Mutating a nanobody against a Sphingomonas STAS/SEC14 domain-containing protein

Target, the STAS/SEC14 domain-containing protein (possibly a single domain of it): MNPTHTIRADPQQKLVDITLAGLFDVPRVIRLAVEVKAAIDSLALARHEHLTLIDVSDFSLQSQDVISALQSAFSNPRYASRRLAVITDKSLSPMQVQRVLKRDTVQWFDNRREAEVWLRADQPTHSP

Starting nanobody, numbered sequentially along the chain: EVQLVESGGGLVQAGGSLRLSCVASGITISNDLMAWYRQPPGNERDWVATIHGGLKLYADSVKGRFTVSRDNAKNTLYLQMNSLEPEDTATYYCWDLDDDIWGQGTLVTVSS

Here is the predicted structure of the unmutated complex.
Amino acid sequence: MNPTHTIRADPQQKLVDITLAGLFDVPRVIRLAVEVKAAIDSLALARHEHLTLIDVSDFSLQSQDVISALQSAFSNPRYASRRLAVITDKSLSPMQVQRVLKRDTVQWFDNRREAEVWLRADQPTHSP
Amino acid sequence: EVQLVESGGGLVQAGGSLRLSCVASGITISNDLMAWYRQPPGNERDWVATIHGGLKLYADSVKGRFTVSRDNAKNTLYLQMNSLEPEDTATYYCWDLDDDIWGQGTLVTVSS
């Protein structure tokens, strides 16, 4: 019921870490989008070099207007991340896991640890 | 040198119509998430409408009366306001979310 969002930019991990909770309205979605853009810009990276983690496990059922606004606000290709991990409290269905071949840059998880492991696996596993 | 300039405000009687314009310069707004906000006298800015591509969203208080649109050739955002009520009296602002630029506002006064 009480909407909140938090955004943390982590330059060491090249990560924008987002948590959404409660029931949003469209003005809050718009404010969130501005803050996410600023967080990405603060990393001072080339386009598509940052990682994004979004935790929606405490997110309430949203209105269709809010869902549409979220899809619109996060569709800007200038701010697309190299990988996007989404944490939700719902079990993945077979339809929801068709990510690898078409959308290998976006994946859903039911816990933060697995999401963070997957995001880091984008890096070389060893170096000279 | 990047700016948004609103125009089209004025005094109108209740039940009347106005069309607001927001002309962008220094940026191209054709695919940006754009919004109209309004600030009633003595109050904070309230969200009015948002447009992005084919998506148009409206505050409940204006649904069915207001229409947001965009003319890409003129780099201009519009707000058509019909069936105006005294409660619509406010300074109206356009906003480009992607570039985080606000206009200076245009005053709309709706008299009873």

All structures and binding outcomes here were predicted by computation, and none was measured.

1. The starting nanobody received T50G and L57Q in CDR2 and D99M in CDR3. L57 had rested against target V26, D65 and A69, while T50 grazed target I30 and D99 grazed target R78. Computed binding went down sharply, and no reliable pose emerged. A polar glutamine may have suited the V26 and A69 surface poorly, but its effect could not be separated from the others.

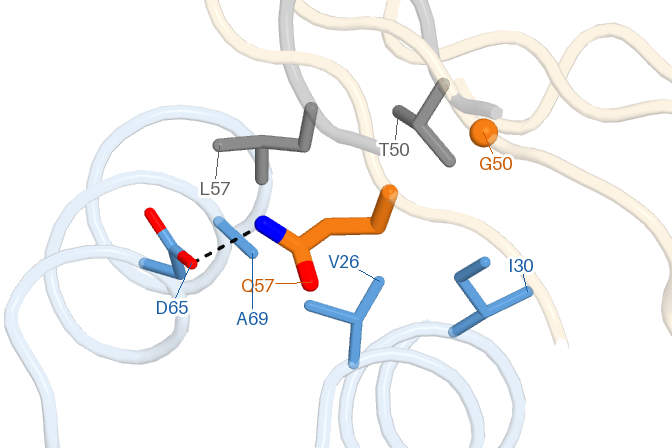
L57Q and T50G near target V26, I30, D65 and A69, with old side chains gray, new ones orange and target residues blue. Dashes in these pictures mark polar contacts in a single prediction; the text counts only contacts that most of the models share.

2. L57H alone replaced the leucine lying on target V26, D65 and A69. The design ranked far lower than the parent and could not be placed with confidence. A flat, more polar imidazole probably could not reproduce the fit of leucine against these helical residues.

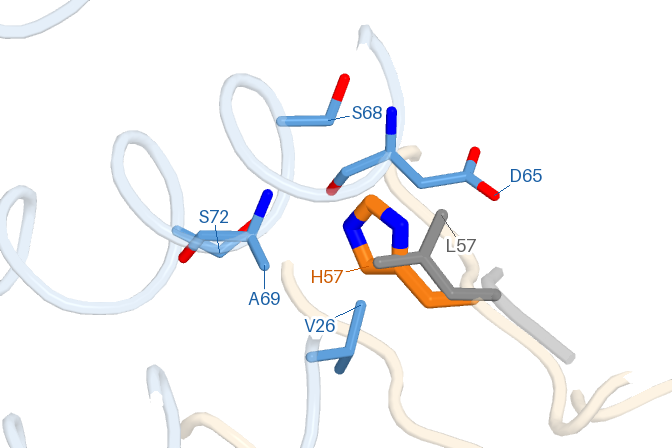
L57H beside target V26, D65, S68, A69 and S72.

3. L33I in CDR1, L57I and L97R in CDR3 changed leucines that touched target A73, the V26/D65/A69 patch and V34, respectively. The predicted effect was strongly negative, leaving the binding mode unresolved. Arginine may have been unwelcome near hydrophobic V34 and positively charged K37 of the target, though either isoleucine could also have contributed.

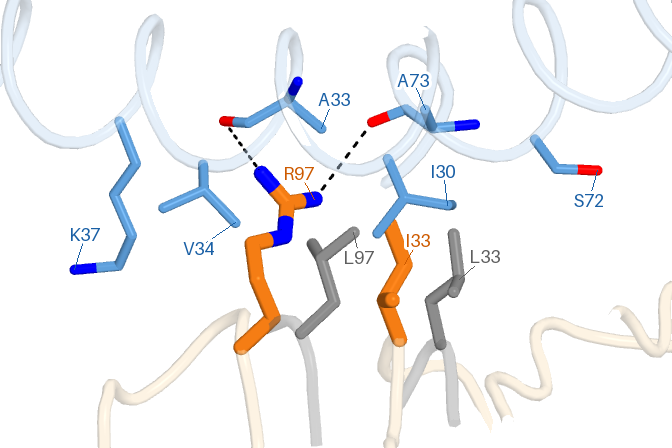
L97R and L33I with target I30, A33, V34, K37, S72 and A73.

4. L33I was made by itself, at the CDR1 residue contacting target A73. It underperformed the parent in silico, without a dependable pose. Isoleucine is about as hydrophobic as leucine, so its branching next to the backbone was a plausible cause.

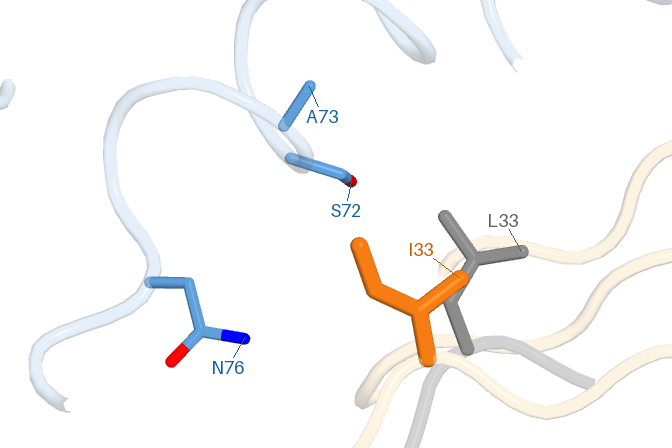
L33I near target S72, A73 and N76.

5. L55Y put a tyrosine in CDR2 where leucine had leaned on target S68. The mutation was predicted to diminish binding greatly, and the complex became uncertain. The larger, rigid ring may have been hard to accommodate against this target helix.

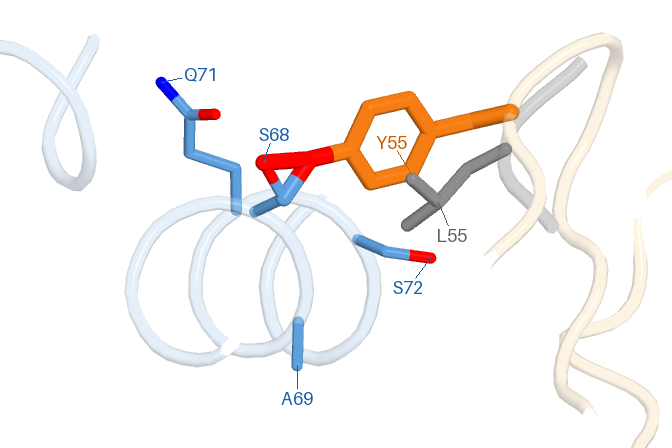
L55Y alongside target S68, A69, Q71 and S72.

6. D100E lengthened a CDR3 aspartate that had no lasting contact with the target. Computed binding went up, and this design became the parent. E100 formed a salt bridge with target K37. Since the charge was unchanged, the extra methylene probably brought the carboxylate within reach of the lysine.

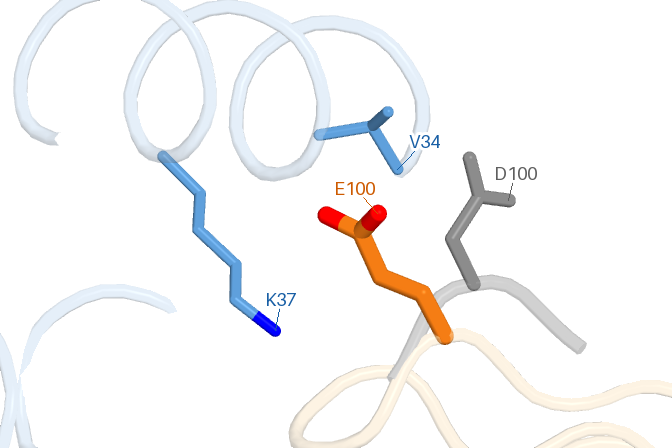
D100E with target V34 and K37.

7. L57G, L97V and E100T shortened side chains in CDR2 and CDR3. L57 had covered target V26, D65 and A69. L97 had touched target A33 and V34 and made a backbone hydrogen bond to target K37, the salt-bridge partner of E100. The design ranked far below the parent, with no trustworthy placement. Lost hydrophobic surface and lost charge could both have mattered.

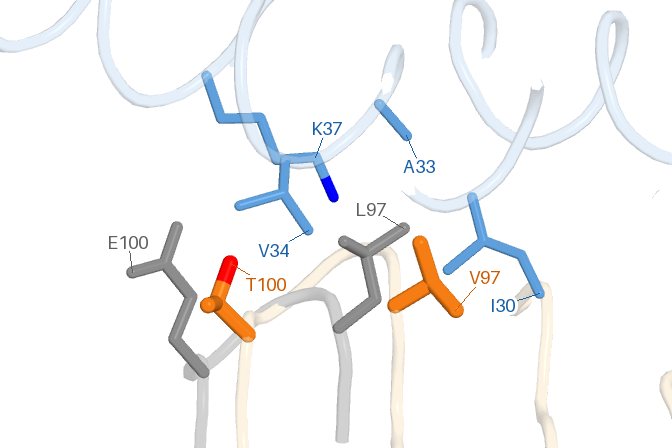
L97V and E100T near target I30, A33, V34 and K37.

8. H52I in CDR2 was paired with D98E in CDR3. H52 had lain against target S72 and hydrogen-bonded to it, while D98 had a backbone hydrogen bond to target K37 and a hydrogen bond to target N76. The pair outperformed the parent in silico and was carried forward. I52 settled on target A69 and S72, and binder L55 also reached S72. E98 kept the backbone bond and traded N76 for a salt bridge with target R78, although the E100 bridge to K37 disappeared. Longer acidic reach or added nonpolar contact could have explained the gain, as neither mutation was tested alone.

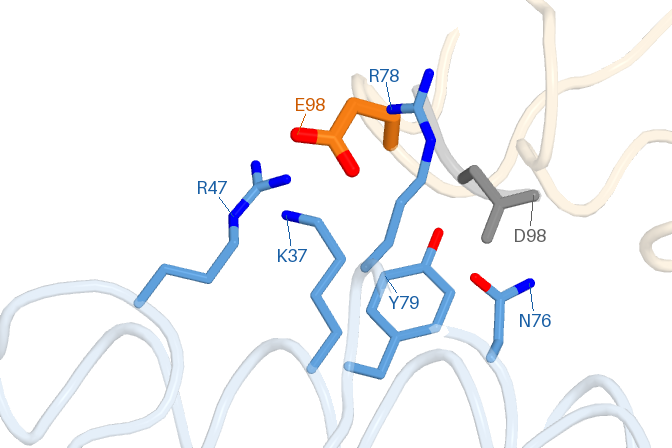
D98E among target K37, R47, N76, R78 and Y79.

9. I52L, L57I and L97I exchanged leucine and isoleucine isomers. I52 had contacted target A69 and S72, L57 target V26, D65 and A69, and L97 target A33, V34 and Y79. Computed binding fell steeply, and no convincing pose remained. With size and hydrophobicity preserved, side-chain shape probably mattered at one or more of these sites.

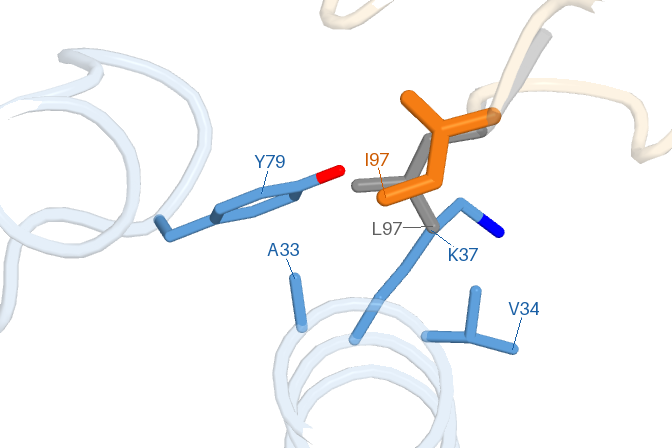
L97I next to target A33, V34, K37 and Y79.

10. D32Y in CDR1 was combined with L57F and with W95L in CDR3. D32 had only brushed target R78, L57 sat on its V26/D65/A69 patch, and W95 lay across target I30 and V34. The design underperformed badly in silico, and its docking was uncertain. Shrinking the tryptophan may have uncovered hydrophobic surface, or either new ring may have crowded the interface.

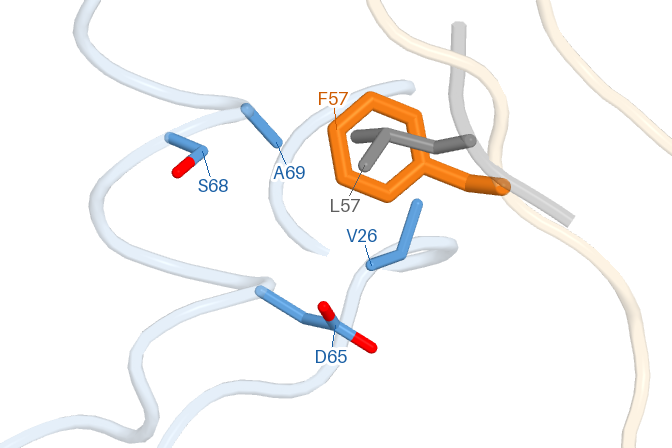
L57F with target V26, D65, S68 and A69.

11. D32T alone removed the CDR1 carboxylate at the fringe of target R78. It ranked lower than the parent. T32 made no persistent target contact, binder I52 lost target A69, and binder L55 lost target S72. The aspartate may have offered a loose attraction to the arginine or supported the loop, but the contacts did not explain the changes in CDR2.

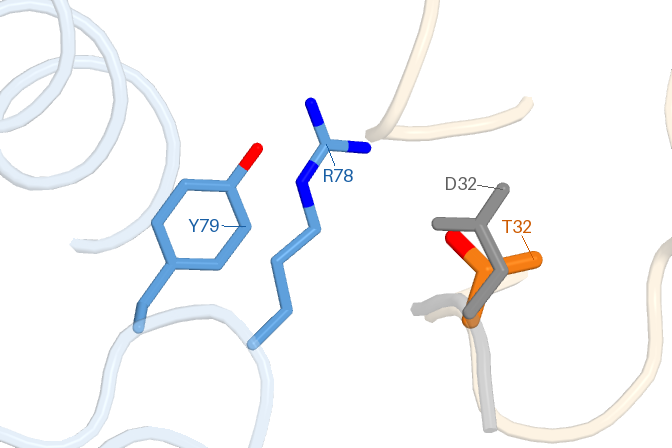
D32T near target R78 and Y79.

12. L33M, L97F and D99E were introduced together. L97 had rested on target A33, V34 and Y79, whereas neither L33 nor D99 held a steady contact in the parent. The combination was predicted to boost binding and became the new parent. F97 lay against target A33, V34 and K37, with a backbone hydrogen bond to K37. M33 skimmed target I30 and A33, and E99 stayed unengaged. Binder E100 regained its salt bridge to K37 and lay along that side chain, and E98 hydrogen-bonded to target N76, while I52 lost target A69 and L55 lost target S72. The phenyl ring may have seated CDR3 more snugly, although its contribution was not isolated.

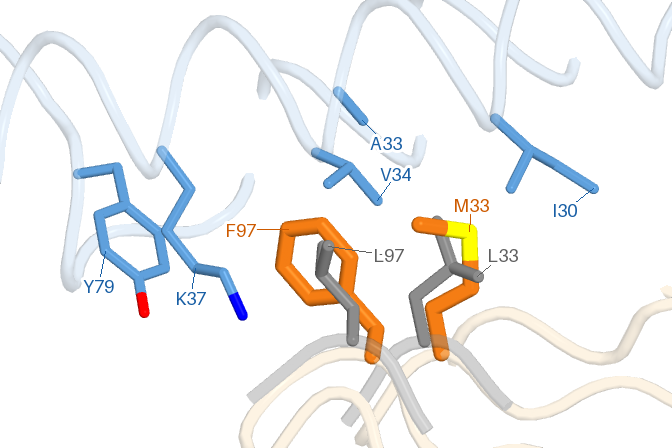
L97F and L33M with target I30, A33, V34, K37 and Y79.

13. T50I, I52L and L55V all fell in CDR2, where T50 had lightly touched target I30, I52 had met target S72, and L55 had met target S68. The predicted effect was large and negative, with no well-defined complex. Reshaping these neighbours may have spoiled the loop's fit along the helix, but no single cause could be assigned.

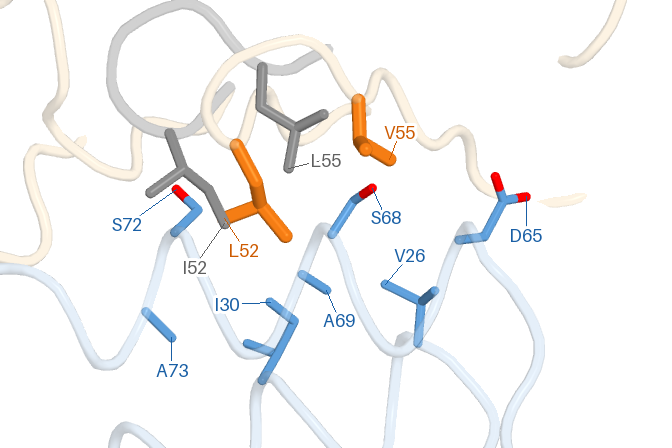
I52L and L55V near target V26, I30, D65, S68, A69, S72 and A73.

14. L55Y and F97Y placed tyrosines in CDR2 and CDR3. L55 had contacted target S68, and F97 had covered target A33, V34 and K37 while bonding to K37 through the backbone. The design ranked much lower and lacked a credible pose. L55Y had already caused a large predicted loss in an earlier parent, so this revealed little about the added hydroxyl at 97.

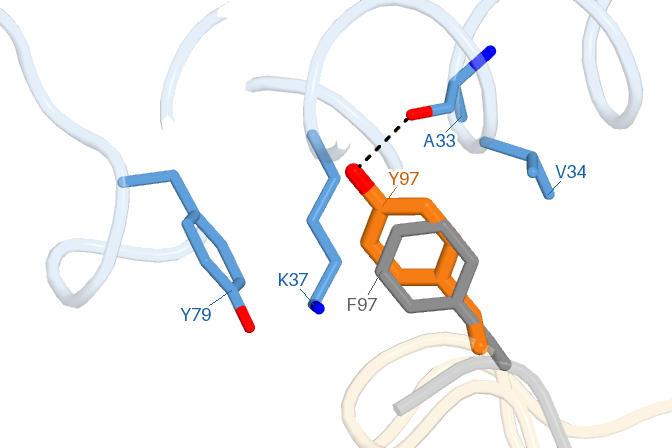
F97Y beside target A33, V34, K37 and Y79.

15. I52Y, F97Y and E98W enlarged residues at the interface. I52 had touched target S72, and F97 target A33, V34 and K37. E98 had a backbone bond to target K37, hydrogen bonds to target N76 and Y79, nonpolar contact with Y79 and a salt bridge with target R78. Computed binding dropped a long way, and the pose was unreliable. Tryptophan could not supply the charge that paired with R78, and the added bulk may have compounded that loss.

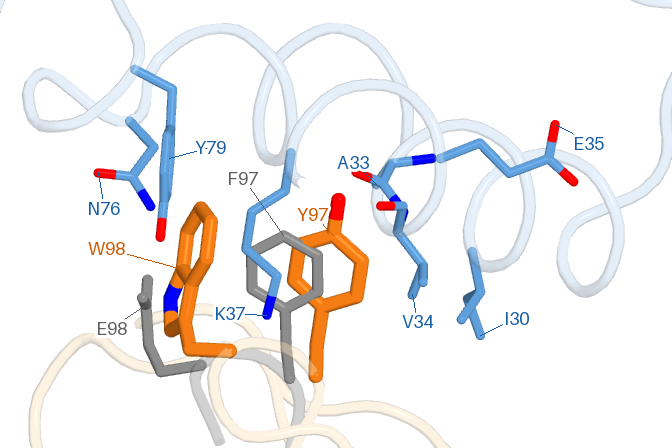
E98W and F97Y, overlaid on the parent's pose, with target I30, A33, V34, E35, K37, N76 and Y79.

16. F97L, E98L and E100D altered the CDR3 residues around target K37. F97 had also touched target A33 and V34, E98 had engaged target N76, R78 and Y79, and E100 had formed the salt bridge to K37. The design greatly underperformed the parent in silico, though it retained a pose. L97 contacted target A33, V34 and Y79. L98 kept the backbone bond to K37 and lay against R78 and Y79, while D100 merely grazed V34. Binder M33 gained firmer contact with target I30, and I52 regained target A69. These nonpolar contacts apparently could not make up for the lost salt bridges and hydrogen bonds.

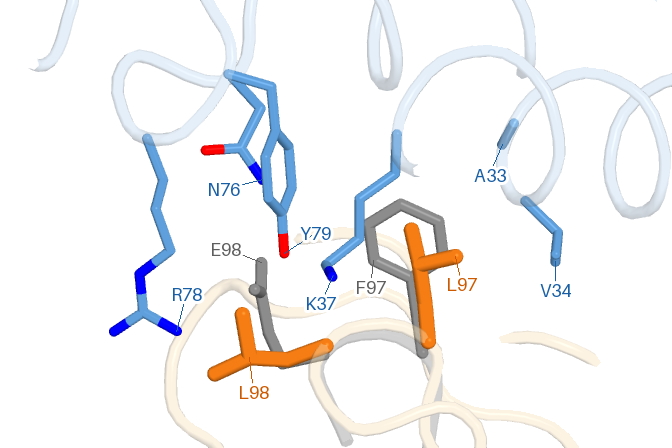
F97L and E98L with target A33, V34, K37, N76, R78 and Y79.

The best was design 12, carrying L33M, H52I, L97F, D98E, D99E and D100E. It ranked far higher than the starting nanobody and had a confidently predicted interface.

Final sequence: EVQLVESGGGLVQAGGSLRLSCVASGITISNDMMAWYRQPPGNERDWVATIIGGLKLYADSVKGRFTVSRDNAKNTLYLQMNSLEPEDTATYYCWDFEEEIWGQGTLVTVSS

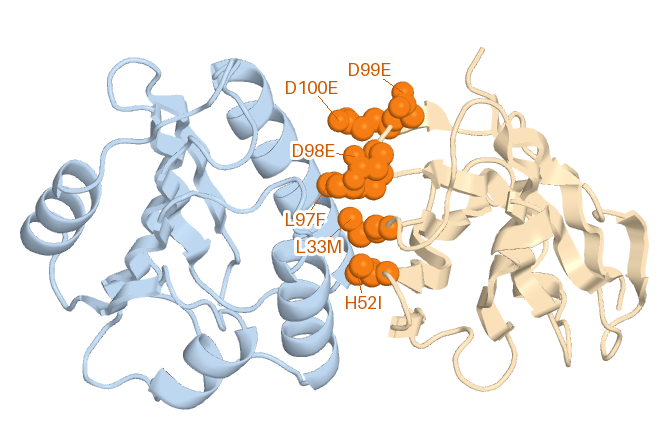
The whole final complex, with the target pale blue, the binder pale orange and side chains that differ from the start as orange spheres.

Overall, the predictions favored a binder with well-fitted hydrophobic side chains on the target's helices and long acidic ones beside its basic residues. Binder W47 covered target V26, P27 and I30, W95 covered I30 and V34, and F97 covered A33, V34 and K37. Binder L57 fitted target V26, D65 and A69, with L55 on S68 and I52 on S72. Glutamates at binder 98 and 100 paired with target R78 and K37, and E98 also hydrogen-bonded to target N76 and Y79. Framework K63 paired with target D65, although neither it nor W47 was varied.

Among the gains, only D100E was isolated. The clearest mutations to avoid were L57H, L55Y, L33I and D32T, each unfavorable alone in the predictions. Every design that replaced L57 or removed the negative charge at 98 or 100 also ranked far lower, though nearly all carried other mutations. Even exchanges between leucine and isoleucine were disfavored where tried, suggesting that this target selected for shape as well as hydrophobicity.